Designing a minibinder for a viral ankyrin repeat protein

The surface that this binder covers runs across neighbouring helices of a viral ankyrin repeat domain protein, where exposed aromatic rings lie among acidic side chains. The binder has 64 residues and two helices.

Target sequence: MSAVQAIDAKKPLTTWDCTLAAEKGDLDQLRRLIDQGCPHNESASCQAAWRGDLATLQYLQAQGCAWTESTSAFAVAGNHFEALKWLVSQGCPIGMTTLNEVMAQNNTEMTLWVRNRIRSALQ

Starting binder: SYEESEERTAKRIRETAEAIHELLDRIGSLESERAGRPLVDIYIALMLILYRIYGIMKRRAAAQ

Predicted structure:
């Protein structure tokens, strides 16, 4: 913890604290924060998705963290096809933001999977 | 060289992410929880753009 963070040790925890821990891939810190009542939102899940960090995603799901279409888009941006498939299997939304991301990728298998999934949802 | 260019690009992306985090963290520390939702939306949008750029640079480096 930096000297600035030590000075702020008494201030209330915010969703940014959880999101930063997820961005760093520090699941132990994320667990400590949530045990202390740290609030969380989909930005933490987005960062875990970008890392392809299934353990953190599974933990956040167990904590009731909401997912949005952005969560699946981050998995695409990180080129994590297995994380994307897992998220969608667990009810994570997929839509135009995710489609736009996959169209910028060179991963043909993931691109086809996303397009087919969205096309099926539109019928 | 291409390796040196990729390193400089990766460094600048990390610096940009750090600046974004510092700015939003500073703003978030002054706000109530209810006032923070637009900042979360902005954070998500900016980080997605940054990560898209990083992915493109990694793919170009790998294709070299």
């Amino acid at each position: 913890m930096s000297a600035v963070q030590a000075i702020d040790a008494k201030k209330p925890l915010t969703t940014w604290d959880c999101t930063l821990a997820a961005e760093k891939g520090d699941l132990d810190q994320l667990r400590r924060l949530i045990d202390q009542g740290c609030p969380h939102n989909e930005s933490a899940s987005c960062q875990a998705a970008w890392r392809g960090d299934l353990a953190t995603l599974q933990y956040l799901q167990a904590q009731g963290c909401a997912w949005t279409e952005s969560t699946s888009a981050f998995a695409v941006a990180g080129n994590h096809f297995e994380a994307l498939k897992w998220l969608v299997s667990q009810g994570c939304p997929i839509g135009m933001t995710t489609l736009n991301e996959v169209m910028a990728q060179n991963n043909t298998e993931m691109t086809l999977w996303v397009r087919n999934r969205i096309r099926s949802a539109l019928q | 060289s291409y390796e040196e260019s990729e390193e400089r690009t990766a460094k600048r992306i990390r610096e940009t992410a750090e600046a974004i985090h510092e700015l939003l963290d500073r703003i978030g520390s002054l706000e109530s929880e209810r006032a923070g939702r637009p900042l979360v939306d902005i954070y998500i949008a900016l980080m997605l753009i940054l990560y898209r750029i990083y992915g493109i640079m990694k793919r170009r480096a790998a294709a070299q």

None of these binders has been made or tested, so all structures and binding effects are predictions.

At the start, the binder's second helix makes most of the contacts. Its Y43, I44, M47, L48, Y51 and Y54 cover a strip that includes target W16, W50 and F74, while its R37 and R52 form salt bridges with target E42 and E101. Each step modifies the best design so far and is compared with it.

Problem 1. Could R59K cost the binder some of its grip on the target?

Solution. No, the predicted grip stays about as before. Near the end of the second helix, R59 hydrogen-bonds to target Q105 and the backbone of A104, and rests against N106. The shorter lysine only grazes them, which suggests that these contacts contribute little. The starting design stays.

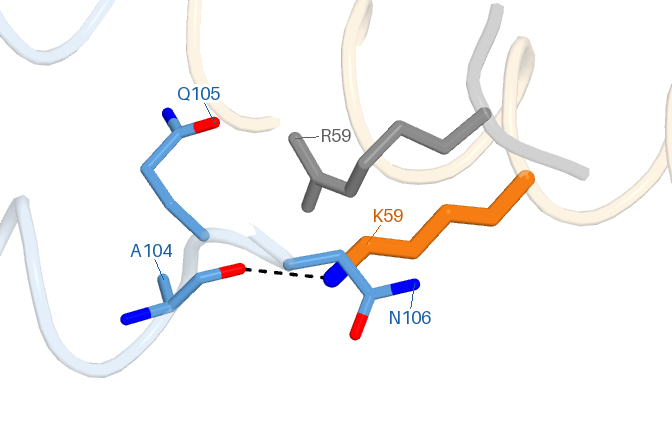
R59K beside target A104, Q105 and N106, with the old side chain gray, the new one orange and target residues blue. The close-ups each come from a single predicted structure, whose polar contacts are dashed; some don't hold up in repeat predictions, and the text doesn't count them.

Problem 2. Does L48R weaken or strengthen the binder's grip?

Solution. Neither, the modelled grip is essentially unchanged. Midway along the second helix, L48 lies against target A73, F74 and E101. Arginine gives up A73, keeps F74 and forms a salt bridge with E101, so charge pairing may offset lost packing. Leucine is retained.

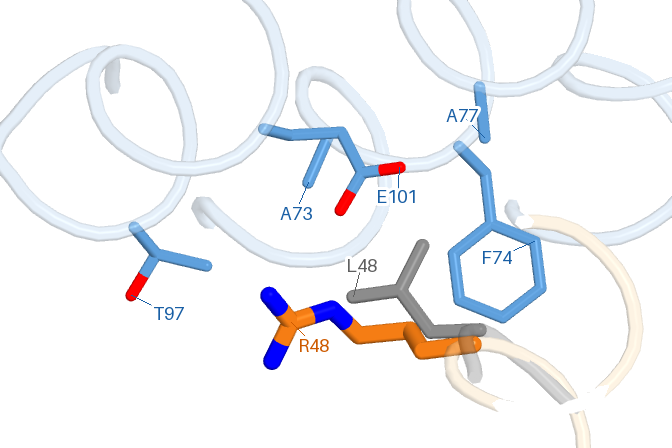
L48R with target A73, F74 and E101.

Problem 3. Does E6F disrupt association with the target?

Solution. No, association is predicted to improve. Neither glutamate nor phenylalanine makes a lasting target contact from this first-helix position. Elsewhere, binder D25 approaches the similarly charged target D17, so the contacts do not explain the gain. E6F is carried forward.

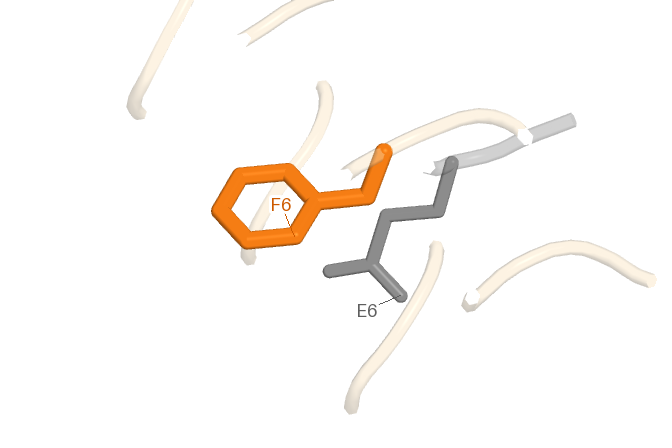
E6F, with no target residue near enough to show.

Problem 4. Should we expect L48V to boost binding?

Solution. No, expect a decline. Valine still meets target F74 but loses leucine's contacts with A73 and E101. It is probably too short to span this patch, and unlike arginine it offers no salt bridge in return. L48 stays.

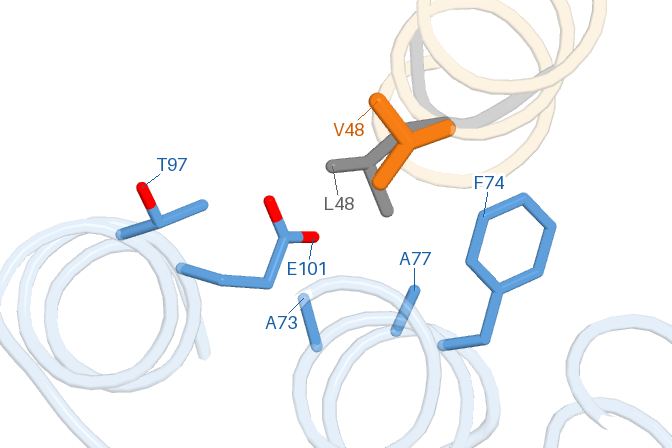
L48V with target A73, F74 and E101.

Problem 5. Is complex formation favoured or disfavoured by R37Q?

Solution. Neither; predicted formation is about the same. Early in the second helix, the salt bridge from R37 to target E42 becomes a hydrogen bond. Binder I44 gains contact with target C46, while binder H21 and R59 leave target E23 and N106, respectively. The salt bridge seems dispensable, but the substitution is not kept.

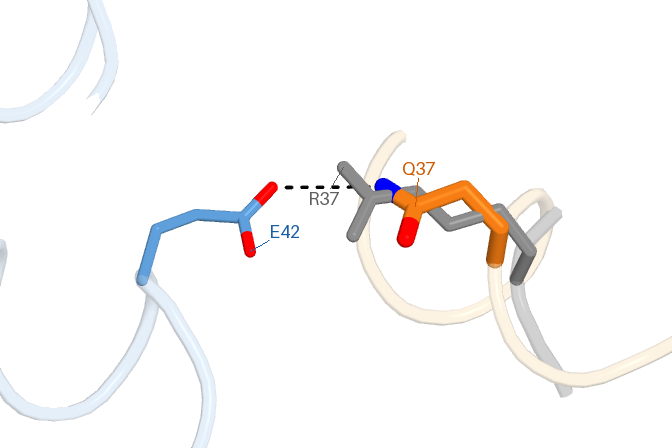
R37Q beside target E42.

Problem 6. Could A10R and E33R together cost the binder some grip?

Solution. No, the predicted grip tightens greatly. On the first helix, A10 has no lasting contact, whereas the long, positive R10 lies against target E23 and forms a salt bridge with it. The binder shifts, bringing its F6 onto target W50 and its R14 onto target L20 and E23, while its H21 and L24 leave target E23 and W16. Position 33, on the second helix, has no stable contact before or after. The contacts point to R10, but this step cannot separate the substitutions. Both are carried forward.

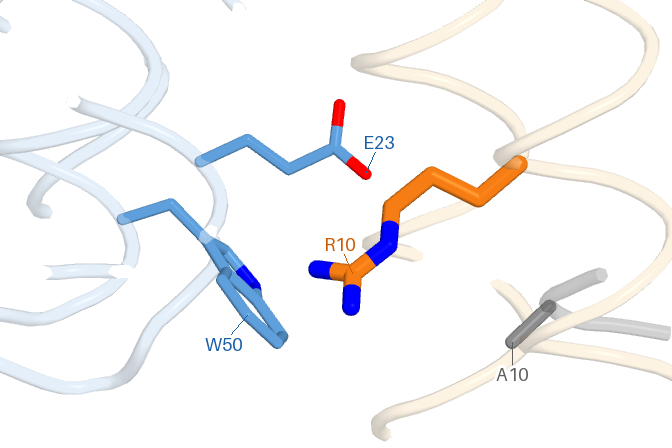
A10R with target E23 and W50, the old binder overlaid on the new pose.

Problem 7. Would A17V weaken or strengthen the hold on the target?

Solution. It weakens the computed hold severely. On the first helix, A17 sits against target W16; valine loses that contact and merely brushes target E23. The binder moves, parting its F6 from target W50 and its R10 from target E23. A branched side chain probably cannot fit where alanine lets the helix lie close. A17 stays.

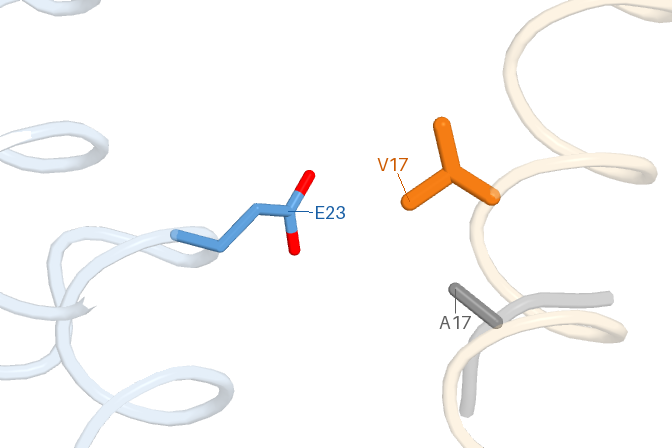
A17V with target E23, the old binder overlaid on the new pose.

Problem 8. Does Y54E disrupt the binder's association with the target?

Solution. Yes, the modelled association suffers. Y54, on the second helix, rests against target W50, which glutamate hardly reaches. Binder F6 also loses that tryptophan, and binder R10 and R14 lose their packing against target E23. A carboxylate is probably a poor replacement for a ring on this broad aromatic surface. Y54 stays.

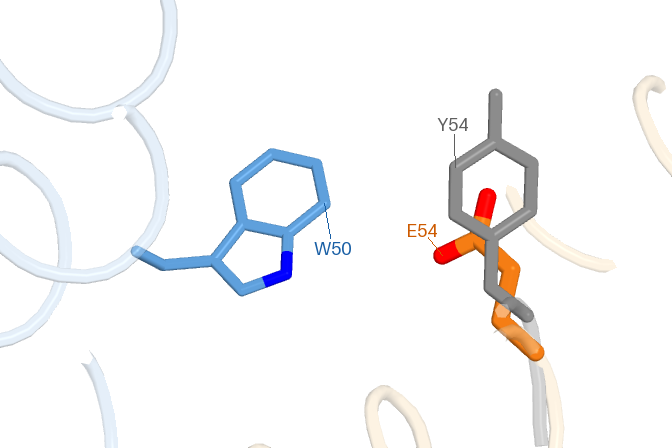
Y54E beside target W50.

Problem 9. Should we expect a boost in binding from R10Q?

Solution. No, expect a steep decline. The shorter, neutral glutamine loses both the packing and the salt bridge with target E23. Binder F6, R14 and A17 also come away from target W50, L20 and W16, respectively. With R33 still present, this supports the inference that R10 helps seat the first helix. R10 stays.

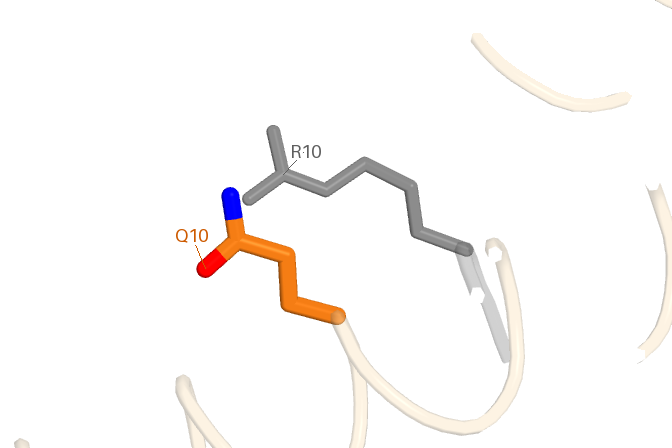
R10Q, the old binder overlaid on the new pose, with no target residue near enough to show.

Problem 10. Does R14N favour or disfavour complex formation?

Solution. Formation is predicted to be strongly disfavoured. One turn along from R10, binder R14 lies against target L20 and E23 and pairs with the latter's charge. Asparagine scarcely reaches that glutamate. The binder shifts and its D25 gains a salt bridge with target K11, but its F6 and R10 lose their partners. Both arginines appear necessary, and R14 stays.

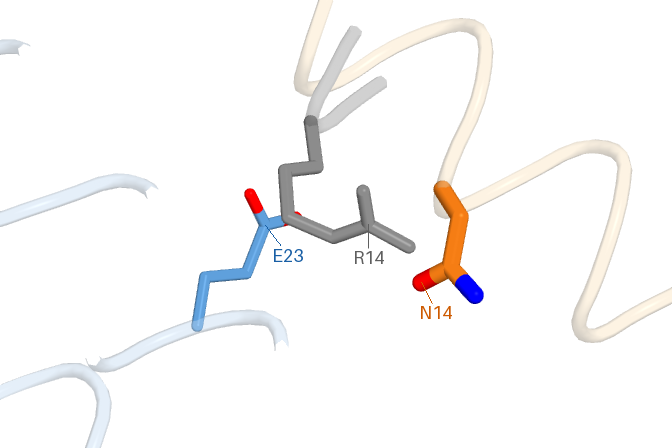
R14N with target E23, the old binder overlaid on the new pose.

Problem 11. Could R10Q with Y43H cost the binder some of its grip?

Solution. Yes, the predicted grip loosens greatly. Position 10 again loses target E23. On the second helix, Y43 touches target W16, T19 and S43 and hydrogen-bonds to Q47, whereas the smaller histidine keeps only W16. The binder also shifts. Since R10Q is very damaging alone, the cost of Y43H is unknown. Neither is kept.

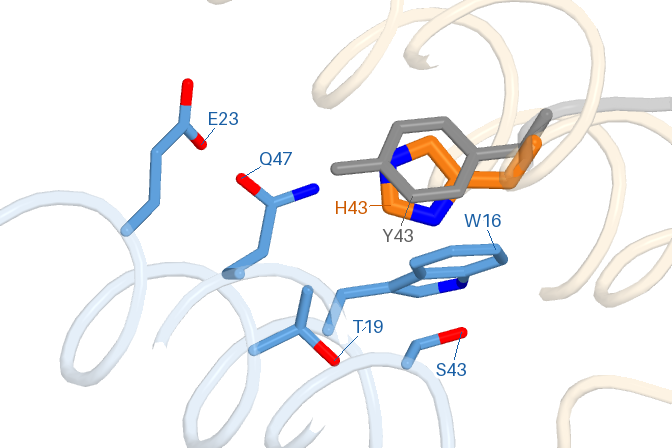
Y43H with target W16, T19, S43 and Q47.

Problem 12. Do R14Q and L48Q together weaken or strengthen the grip?

Solution. They weaken the modelled grip sharply. Binder Q14 loses arginine's contacts with target L20 and E23, while binder Q48 keeps target F74 but loses A73 and E101. The binder moves, and its F6 and R10 disengage. Lost charge pairing and lost nonpolar packing may both matter, in unknown shares. Neither substitution is kept.

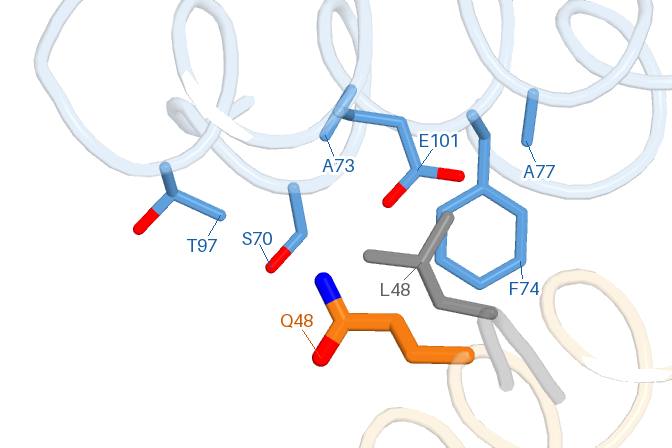
L48Q with target A73, F74 and E101.

Problem 13. Does F6Y disrupt association with the target?

Solution. Yes, severe disruption is predicted. In the best design so far, F6 lies against target W50, but tyrosine finds no lasting contact. Binder R10 also leaves target E23 and ends up near the positive target R51. The added hydroxyl may be hard to accommodate where the plain ring sits. F6 stays.

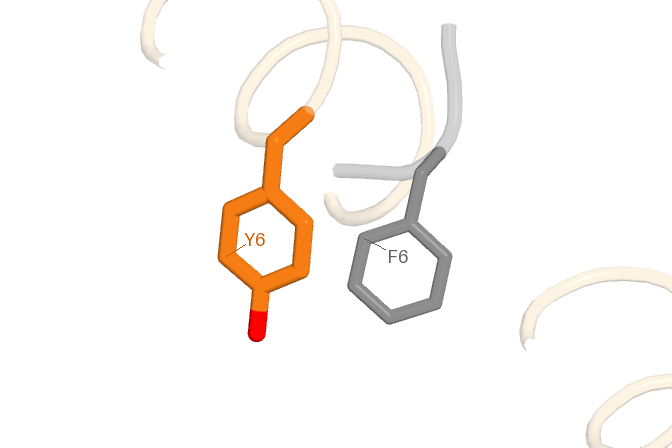
F6Y, the old binder overlaid on the new pose, with no target residue near enough to show.

Problem 14. Should we expect E18L to boost binding?

Solution. No, expect little change. E18, on the first helix, touches target W16 and lies near the negative target D17. Leucine keeps the packing and removes the like-charge pairing, but binder H21 loses its hydrogen bond to target W16. These effects may cancel, or each may be small. E18 stays.

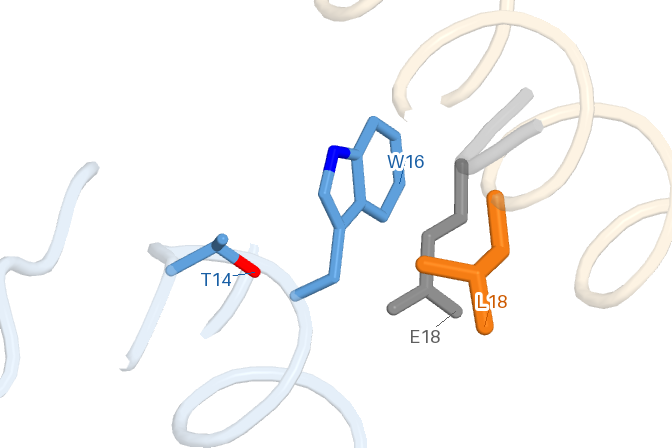
E18L with target T14 and W16.

Problem 15. Is complex formation favoured or disfavoured by L48Y?

Solution. It is strongly disfavoured in the prediction. Tyrosine keeps leucine's contacts with target A73, F74 and E101 and adds a hydrogen bond to E101, so the local contacts do not explain the loss. Farther away, binder R14 loses its packing against target E23 and binder R10 nears target R51. Perhaps the bulky, rigid ring disturbs the seating of both helices. L48 stays.

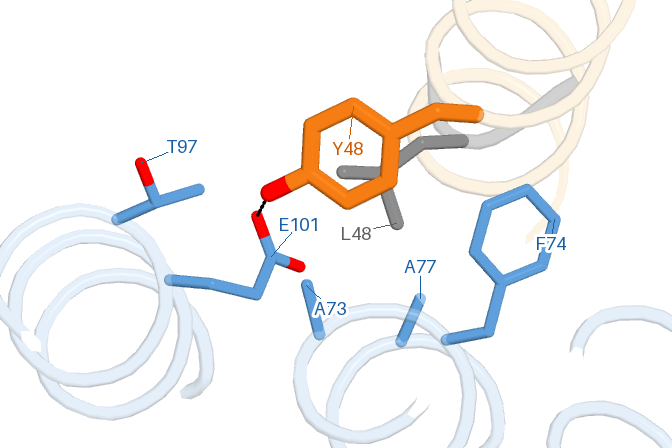
L48Y with target A73, F74 and E101.

Problem 16. Could P38R cost the binder some of its grip?

Solution. No, the predicted grip tightens. Neither residue makes a lasting target contact from this site early in the second helix. Binder R37 even loses its salt bridge with target E42, and binder R59 its hydrogen bond to target Q105, so the contacts leave the gain unexplained. Removing proline may steady the helix, or positive charge may suit the acidic surface. P38R is kept.

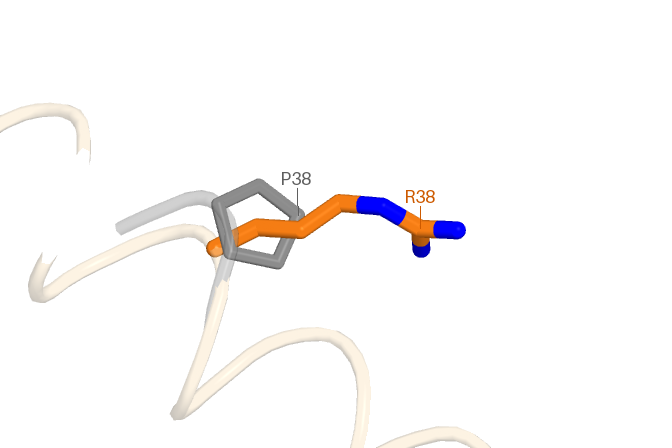
P38R, with no target residue near enough to show.

The best design overall carries E6F, A10R, E33R and P38R. It is predicted to bind far better than the starting design, and its interface is modelled with confidence.

Final binder: SYEESFERTRKRIRETAEAIHELLDRIGSLESRRAGRRLVDIYIALMLILYRIYGIMKRRAAAQ

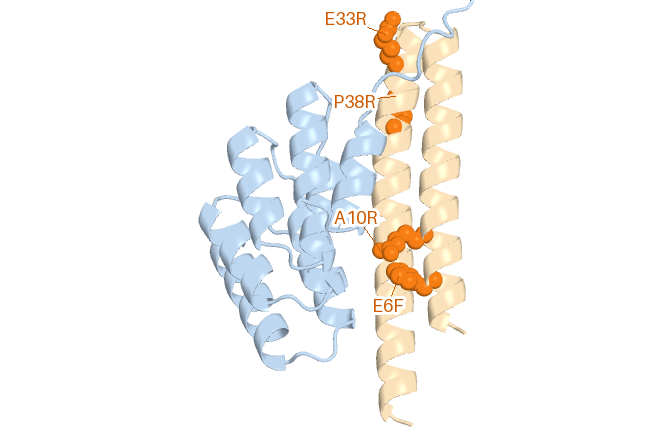
The final complex, with the target pale blue, the binder pale orange and side chains that differ from the start as orange spheres.

On the binder's first helix, the predictions favour arginines at 10 and 14 to pair with target E23, a small alanine at 17 against target W16, and phenylalanine at 6 against target W50. On its second helix, they favour tyrosine at 54 beside that same W50, and arginine over proline at 38. Binder position 48 appears to need reach without a ring: leucine spans target A73, F74 and E101, and arginine does about as well in the starting design. Binder Y43, I44, M47, Y51 and R52 also line the interface, though none is varied alone.

The predictions argue against shorter, neutral residues at binder positions 10 and 14, valine at 17 or 48, tyrosine at 6 or 48, and glutamate at 54. They are more forgiving at 18, 37 and 59, where the substitutions tried leave expected binding about the same.